A tryptophan on one of the target's strands was the landmark of this site, which also took in neighboring strands, helical surface and a glycine-containing loop. The target was a bacterial virulence factor domain-containing protein, and the binder a 73-residue minibinder. Every structure and outcome here reflects a prediction model's view of the interface, with nothing measured in a lab.

Target sequence: MAPQLYLPLRRRPRGKLRADPGPTHVASAVVTEYQILYWRHIPAQVRVFDGRRPQSRQLPPRFQLDIDRVAMDEGLAGTDDYLSQWQWTERQHRVGEPAVLLEKLVTELVEEYDRSTGS

Starting binder: SKARERFTGLVPMRRKGKVEEKEKEYYYKMIDKFSKEDAKDVLSFISRYKEFVANEEFLKFFDELEEKLKEKI

Computed backbone of the complex, before any changes:
């Protein structure tokens, strides 16, 4: 398969053109559906869907530590209010094989979070 | 409840990302002392919280905790 490329639909100049079923189609990159789990604004988990069961990855332990710290500071530990603030995002799509995308998303979330917390 | 609050205090294990035997025993002993009412309350909390855990080792441990809690009910 050829590498992934953007191939605009093209018509040839006027002439005796026929529909060309040839290899104009990209060896398309896989598009993978995913969701991110947040507690408030803090990410905690990513899952990707591969057609059978989702593959999930917990973010590094410090993310749960931060969630726990906020919850303890606000007296939410053990409360329904704490539980109700866990939310999965809407399903989102991105180019990439499921396992590869899972790693990439985790890395991006970790970097974004570390940047936003004043590293 | 205070019983639920103690279980959200699984923070050391969650910070480490691993389940340690010494900490498992701590929670088992705590459950042994629960009233039926506290066991029901904590079971309700854990069953909901599991939805948000991907770590297989923790999920297995939470399953074990649920089993012990059900014995108290």
């Amino acid at each position: 398969m050829a590498p992934q490329l953007y191939l605009p639909l093209r018509r040839r100049p006027r002439g005796k053109l026929r529909a060309d079923p040839g290899p104009t189609h990209v060896a398309s990159a896989v598009v993978t559906e995913y969701q991110i789990l947040y507690w408030r604004h803090i990410p905690a988990q990513v899952r990707v869907f591969d057609g059978r069961r989702p593959q999930s990855r917990q973010l590094p332990p410090r993310f749960q530590l931060d969630i726990d710290r906020v919850a303890m500071d606000e007296g939410l530990a053990g409360t329904d209010d704490y539980l109700s603030q866990w939310q999965w995002t809407e399903r989102q799509h991105r180019v990439g094989e499921p396992a590869v995308l899972l790693e990439k998303l985790v890395t991006e979330l970790v970097e974004e979070y570390d940047r936003s917390t004043g590293s | 409840s205070k019983a639920r609050e103690r279980f959200t205090g699984l923070v050391p294990m969650r910070r480490k990302g691993k389940v340690e035997e010494k900490e498992k025993e701590y929670y088992y002993k705590m459950i042994d002392k629960f009233s039926k009412e506290d066991a029901k309350d904590v079971l309700s909390f854990i069953s909901r919280y599991k939805e948000f855990v991907a770590n297989e080792e923790f999920l297995k441990f939470f399953d074990e905790l649920e089993e012990k809690l059900k014995e108290k009910i």

The binder met that tryptophan, W86, with helix 3, while helix 1 lay along the target's Q64, L65, D68, A77 and G78. Each step made substitutions in the template, meaning the best binder so far.

## Step 1: positions 7 and 11

F7→R + V11→Q altered helix 1, where F7 had no steady contact and V11 rested against the target's D68. The pair was predicted to be very unfavorable for binding and was dropped. The variant could not be placed reliably, so no contacts explained the loss.

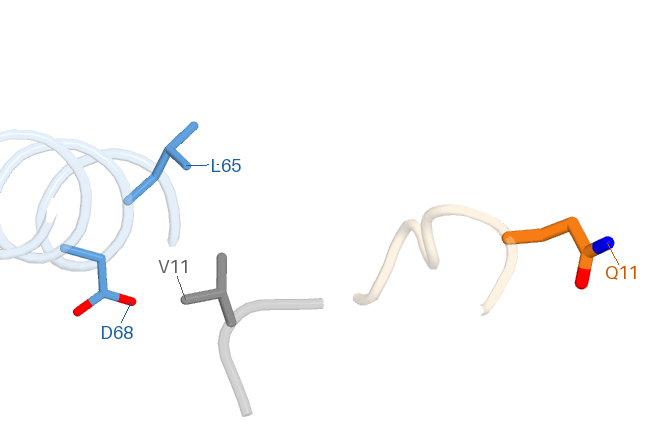
V11→Q laid onto the template's pose near target L65 and D68, with the old side chain gray, the new one orange and target residues blue. The close-ups each come from a single predicted structure, whose polar contacts are dashed; the text goes by what most predictions agree on, which may be fewer bonds.

## Step 2: positions 48 and 49

R48→V + Y49→I changed helix 3, where both residues touched the target's L83 and Y49 also reached its Y82 and W86. So edited, the binder was expected to bind far less strongly, and the template stayed. No dependable pose emerged. Adjacent β-branched residues may have suited the helix poorly.

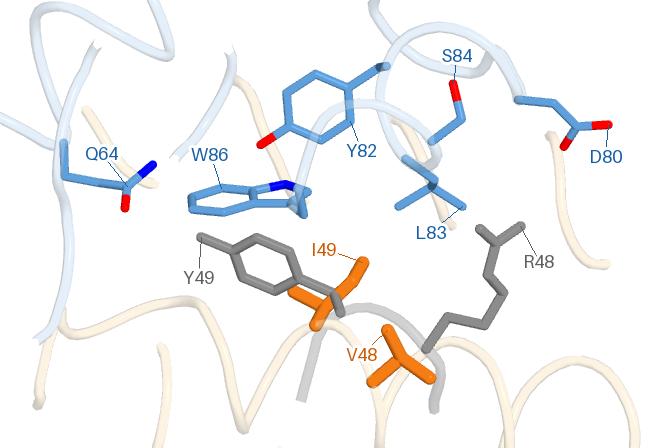
R48→V + Y49→I near target Y82, L83 and W86.

## Step 3: positions 16, 45 and 52

K16→R + F45→S + F52→L replaced a loop lysine without steady contacts and two phenylalanines. F45 lay against the target's G78, Y82 and L83, and F52 against its L37 and W86, with a backbone hydrogen bond to its Q45. Relative to the template, predicted binding was far worse, and the variant was discarded. Its placement was uncertain, plausibly because much nonpolar surface had gone.

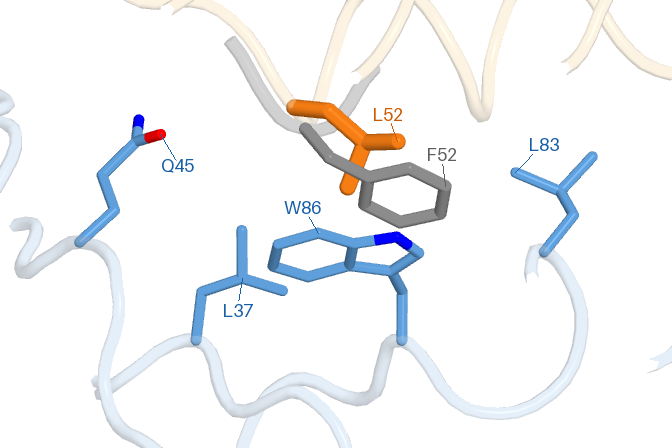
F52→L near target L37, Q45, L83 and W86.

## Step 4: positions 49 and 71

Y49→F + E71→K removed the hydroxyl from the ring touching the target's Y82, L83 and W86, and reversed a charge outside the interface. The change seemed to hurt predicted binding and was not kept. Without a trustworthy pose, neither substitution could be singled out.

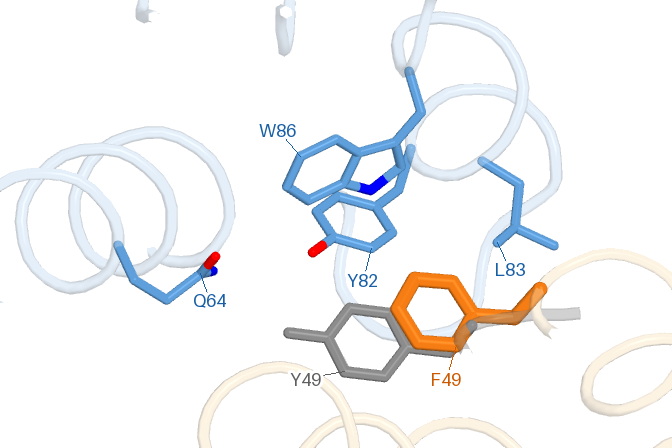
Y49→F near target Y82, L83 and W86.

## Step 5: positions 4 and 52

R4→H + F52→Q replaced the arginine bonded to the target's G78 backbone and D80, along with the ring against its L37 and W86. This was computed to be very unfavorable for binding, so the template stood. The complex was poorly defined. Histidine probably could not sustain the salt bridge, and glutamine offered a polar group to a nonpolar patch.

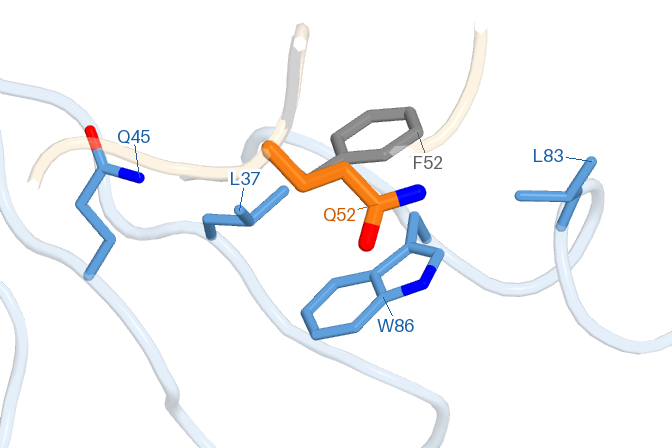
F52→Q laid onto the template's pose near target L37, Q45 and W86.

## Step 6: positions 45, 48 and 53

In F45→W + R48→K + V53→I, F45 had touched the target's G78, Y82 and L83, R48 its L83, and V53 only the fringe of its Q45 and Q58. The edited binder was predicted to bind less strongly and was set aside. W45 kept the packing and added hydrogen bonds to the target's G78 and T79 backbone, K48 still met L83, and I53 had no steady contact. These contacts did not explain the decline.

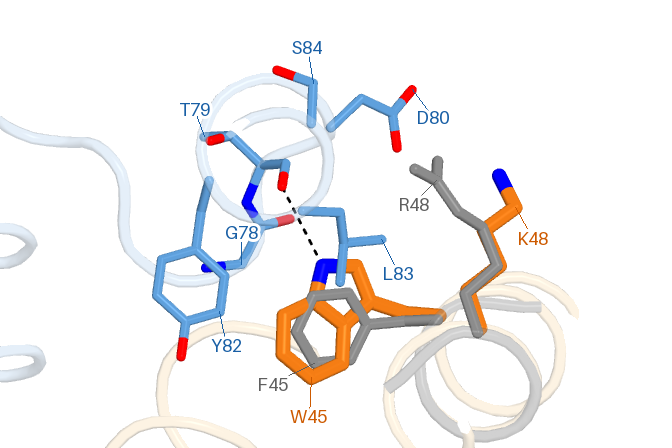
F45→W + R48→K near target G78, T79, Y82 and L83.

## Step 7: positions 16 and 52

K16→F + F52→W put a ring on an unengaged loop position and enlarged the one against the target's L37 and W86. Modelled binding was worse than the template's, and neither was retained. F16 reached the target's P61 and Q64, and W52 added its W88. However, W52 lacked the backbone bond to target Q45, and the binder's V11 and A54 lost packing, suggesting that the extra bulk unseated it.

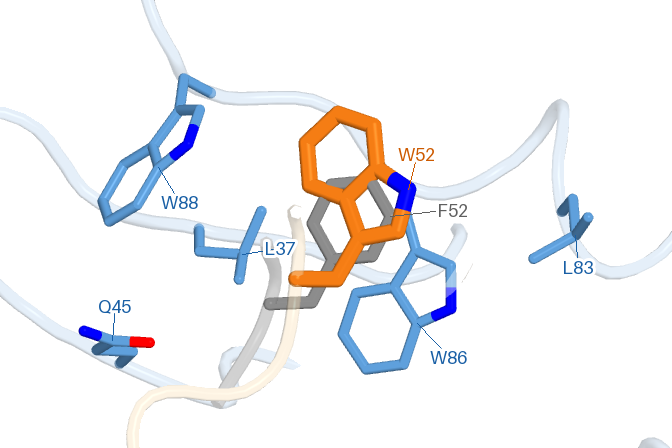
F52→W near target L37, W86 and W88.

## Step 8: positions 4, 49 and 52

R4→S + Y49→I + F52→I removed the salt bridge to the target's D80 and both rings touching its W86. The change seemed to hurt greatly in the prediction and was rejected. No reliable arrangement was found, perhaps because both interface helices lost support together.

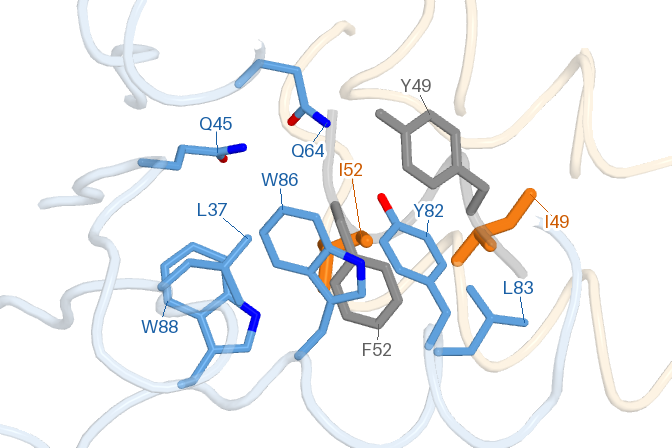
Y49→I + F52→I near target L37, Y82, L83 and W86.

## Step 9: positions 14, 45 and 54

R14→Y + F45→L + A54→L touched three regions. R14 had met the target's Q64 and paired with its D68, F45 had covered its G78, Y82 and L83, and A54 had adjoined its Q45 and Q58. The set was predicted to be very unfavorable for binding and went no further. The pose was unresolved, leaving lost charge and altered fit as possible causes.

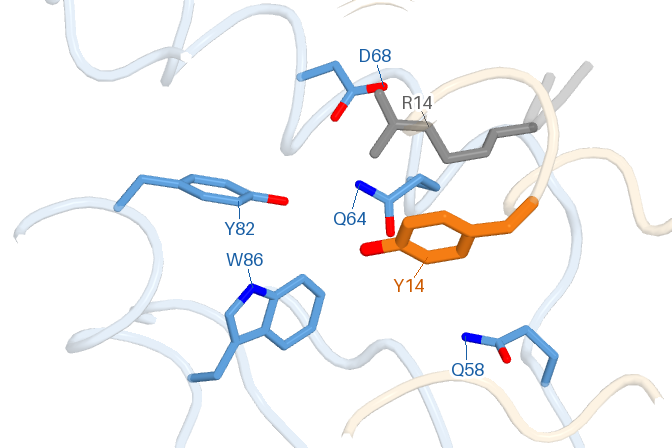
R14→Y laid onto the template's pose near target Q64, D68 and W86.

## Step 10: positions 15, 49 and 52

R15→M + Y49→G + F52→G replaced the arginine against the target's L65 and the two rings at its W86. This binder was expected to bind far less strongly, and the template remained. It had no credible pose. The glycines probably both stripped the contact surface and loosened helix 3.

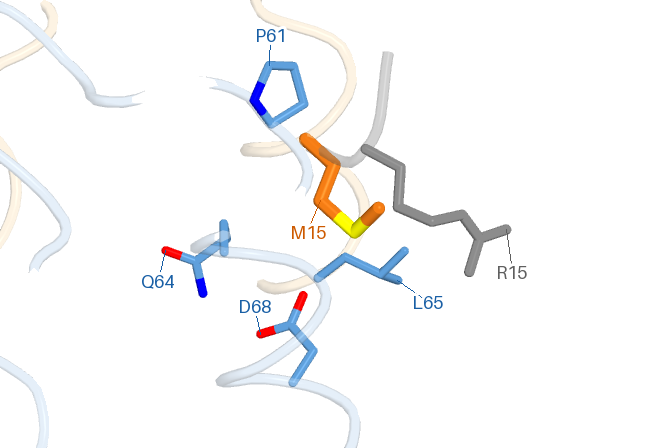
R15→M near target Q64, L65 and D68.

## Step 11: positions 11 and 53

V11→Q + V53→L changed the valine against the target's D68 and the one grazing its Q45 and Q58. Relative to the template, predicted binding was better, and both were carried forward. Q11 only brushed the target's L65, D68 and M72, and L53 stayed marginal. The binder's E5 and T8 gained contact with target A77 and Y82, respectively, so helix 1 may have settled more closely.

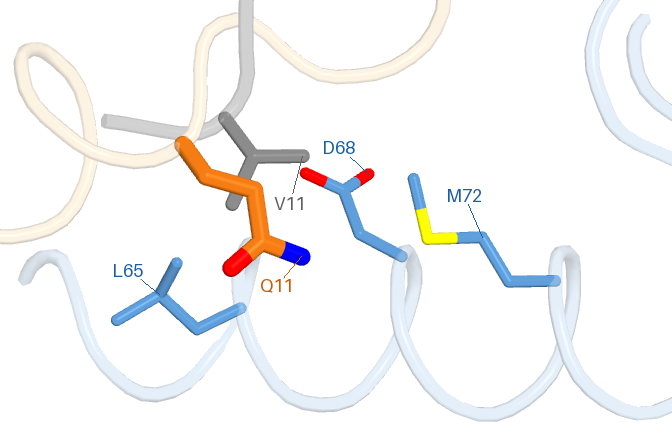
V11→Q near target L65, D68 and M72.

## Step 12: positions 12, 49 and 57

P12→S + Y49→L + E57→D replaced two residues without steady contacts and the tyrosine against the target's Y82, L83 and W86. The change seemed to help predicted binding and became the template.

The pose shifted. S12 hydrogen-bonded to the target's D68, L49 touched only its L83, and D57 stayed clear. Q11 now engaged the target's Q64, A77 and G78, while binder residues 4, 5 and 8 lost contacts with that loop. Removing proline may have regularized helix 1, and leucine suits a helix better than the isoleucine or glycine tried earlier, but no contribution was isolated.

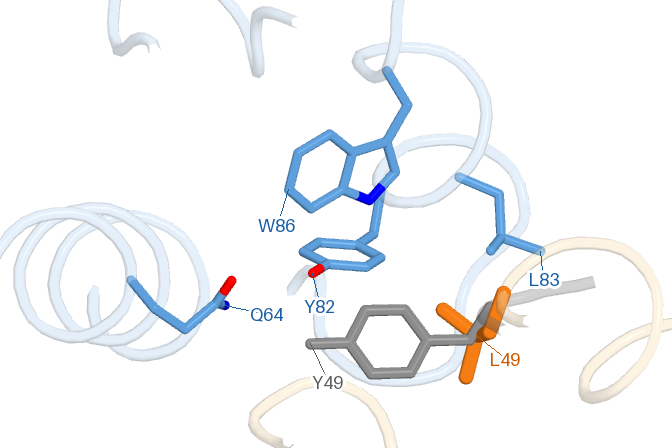
Y49→L near target Y82, L83 and W86.

## Step 13: positions 13 and 49

M13→L + L49→Y changed a methionine without steady contacts and restored tyrosine where leucine touched the target's L83. This was computed to be very unfavorable for binding and was abandoned. Y49 regained the target's Y82 and W86, R48 paired with its D80, and L13 remained unengaged. Added contacts thus gave no guarantee of improvement. The ring may have conflicted with the shifted pose, or L13 may have disturbed the fold.

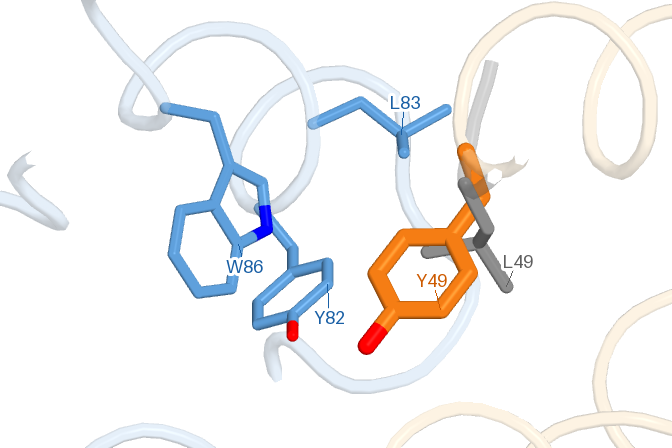
L49→Y near target Y82, L83 and W86.

## Step 14: positions 6, 15 and 17

In R6→A + R15→A + G17→E, only R15 had steady contacts, touching the target's Q64 and L65 and forming a salt bridge with its D68. The edited binder was predicted to bind more strongly, and all three were adopted. A15 still met target Q64 and L65, while A6 and E17 made no steady contact. The salt bridge appeared dispensable, and helix-friendly alanines may have helped, though the contacts did not explain the gain.

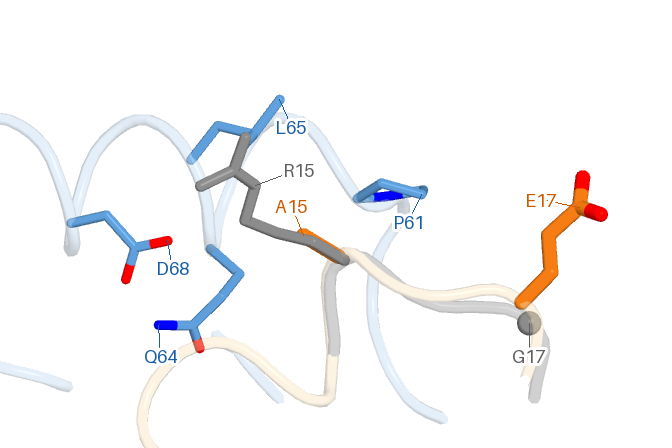
R15→A + G17→E near target P61, Q64, L65 and D68.

## Step 15: positions 7 and 58

F7→R + F58→Q replaced two phenylalanines lacking steady target contacts. Modelled binding was better than the template's, and both were kept. R7 lay against the target's G78 and hydrogen-bonded to its backbone, as R4 lost its bonds to G78 and D80. The binder's Q58 merely grazed the target's Q58. Q11 gained a bond to target D68, and R14 to target A44 and Q58.

This polar network may explain the gain. R7 and Q11 had fared badly together in step 1, so their value apparently depended on the surrounding sequence.

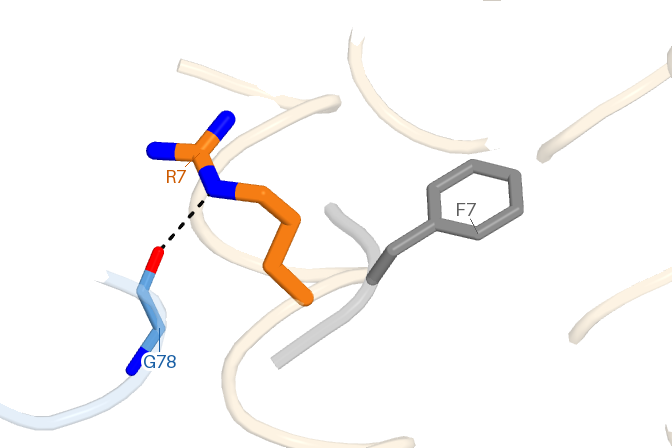
F7→R near target G78.

## Step 16: positions 48 and 53

R48→V + L53→F changed the arginine against the target's L83 and the leucine skimming its Q45 and Q58. The change seemed to do essentially nothing to predicted binding, so the template was retained. Both new residues repeated the old contacts, while hydrogen bonds from helix 1 rearranged. Position 48 apparently needed no charge here.

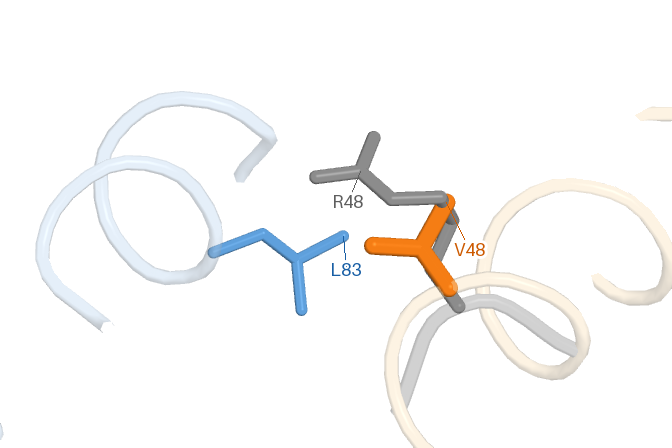
R48→V near target L83.

## Step 17: positions 14 and 17

R14→Q + E17→P replaced the arginine spanning the target's A44, Q58, Q64 and W86, and the glutamate now resting on its P61. The pair was predicted to be roughly neutral for binding and was not adopted. Q14 touched the target's Q64 and hydrogen-bonded to its Y82, while P17 kept the P61 contact. A54 lost its hold on target Q58, a loss the new bond may have offset.

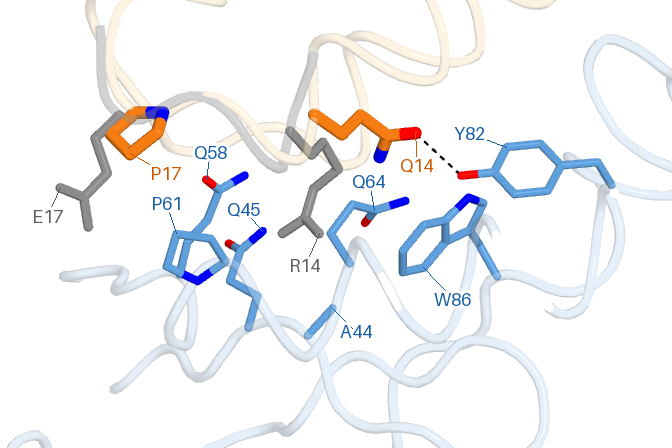
R14→Q + E17→P near target Q58, P61, Q64 and Y82.

## Step 18: positions 52 and 54

F52→I + A54→Y changed the ring against the target's L37 and W86 and the alanine against its Q45, S56 and Q58. So edited, the binder was expected to bind far less strongly, and it was dropped. I52 kept the nonpolar contacts and Y54 added the target's R57, but both positions lost their backbone hydrogen bonds. The new shapes probably held the binder's main chain off the target's strands.

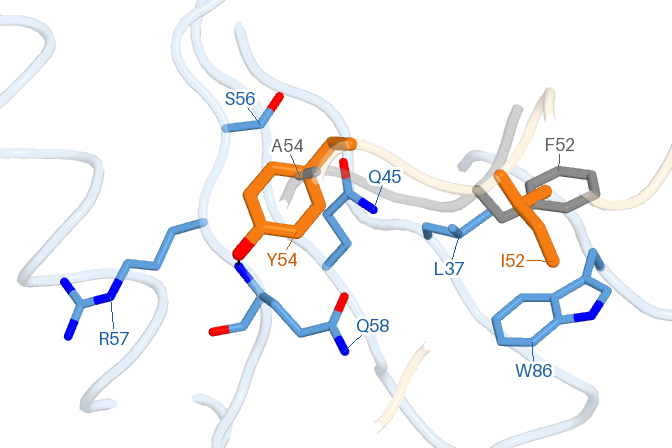
F52→I + A54→Y near target L37, Q45, Q58 and W86.

## Step 19: positions 48 and 54

R48→L + A54→L replaced the arginine against the target's L83 and the alanine whose backbone bonded to its Q58. Relative to the template, predicted binding was far worse, and neither was kept. L48 still touched target L83, while L54 added target R57 but lost the backbone bond. Since valine had been tolerated at 48, crowding at 54 was the likelier cause.

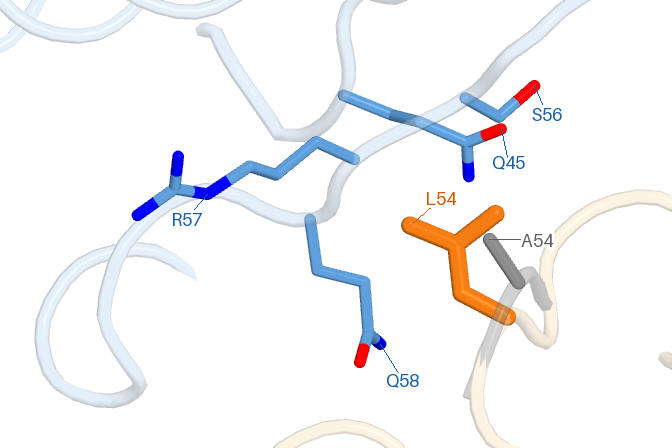
A54→L near target Q45, S56, R57 and Q58.

## The resulting binder

The best design came from step 15 and combined the substitutions of steps 11, 12, 14 and 15. It had a confidently modelled interface and was predicted to bind far better than the start.

Final binder: SKAREARTGLQSMRAKEKVEEKEKEYYYKMIDKFSKEDAKDVLSFISRLKEFLANEDQLKFFDELEEKLKEKI

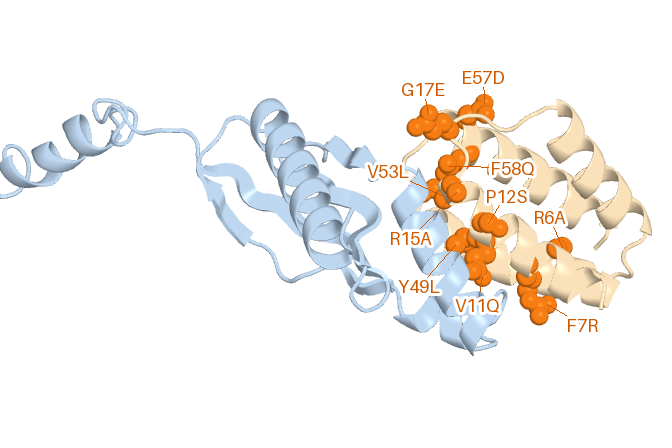
The final complex, with the target pale blue, the binder pale orange and side chains differing from the start shown as orange spheres.

## What the target wanted

The predictions favored a nonpolar face on helix 3, with F52 against the target's L37 and W86, and F45 and L49 against its L83. They also favored a small residue at 54, where alanine allowed the binder's backbone to bond with the target's Q58.

On helix 1, they favored long polar side chains. R4 and R7 bonded to the backbone of the target's A77 and G78, Q11 linked its D68 and G78, and R14 spanned its A44, Q58, Q64 and W86, although a variant with glutamine at 14 did about as well. Alanine sufficed at 15, serine was carried in place of proline at 12, and positions 17, 48 and 53 tolerated alternatives.

The changes to avoid were replacing F45 or F52, enlarging A54, and restoring tyrosine at 49 after the pose had shifted. Every variant containing one of these was predicted to bind worse, though each carried other substitutions too.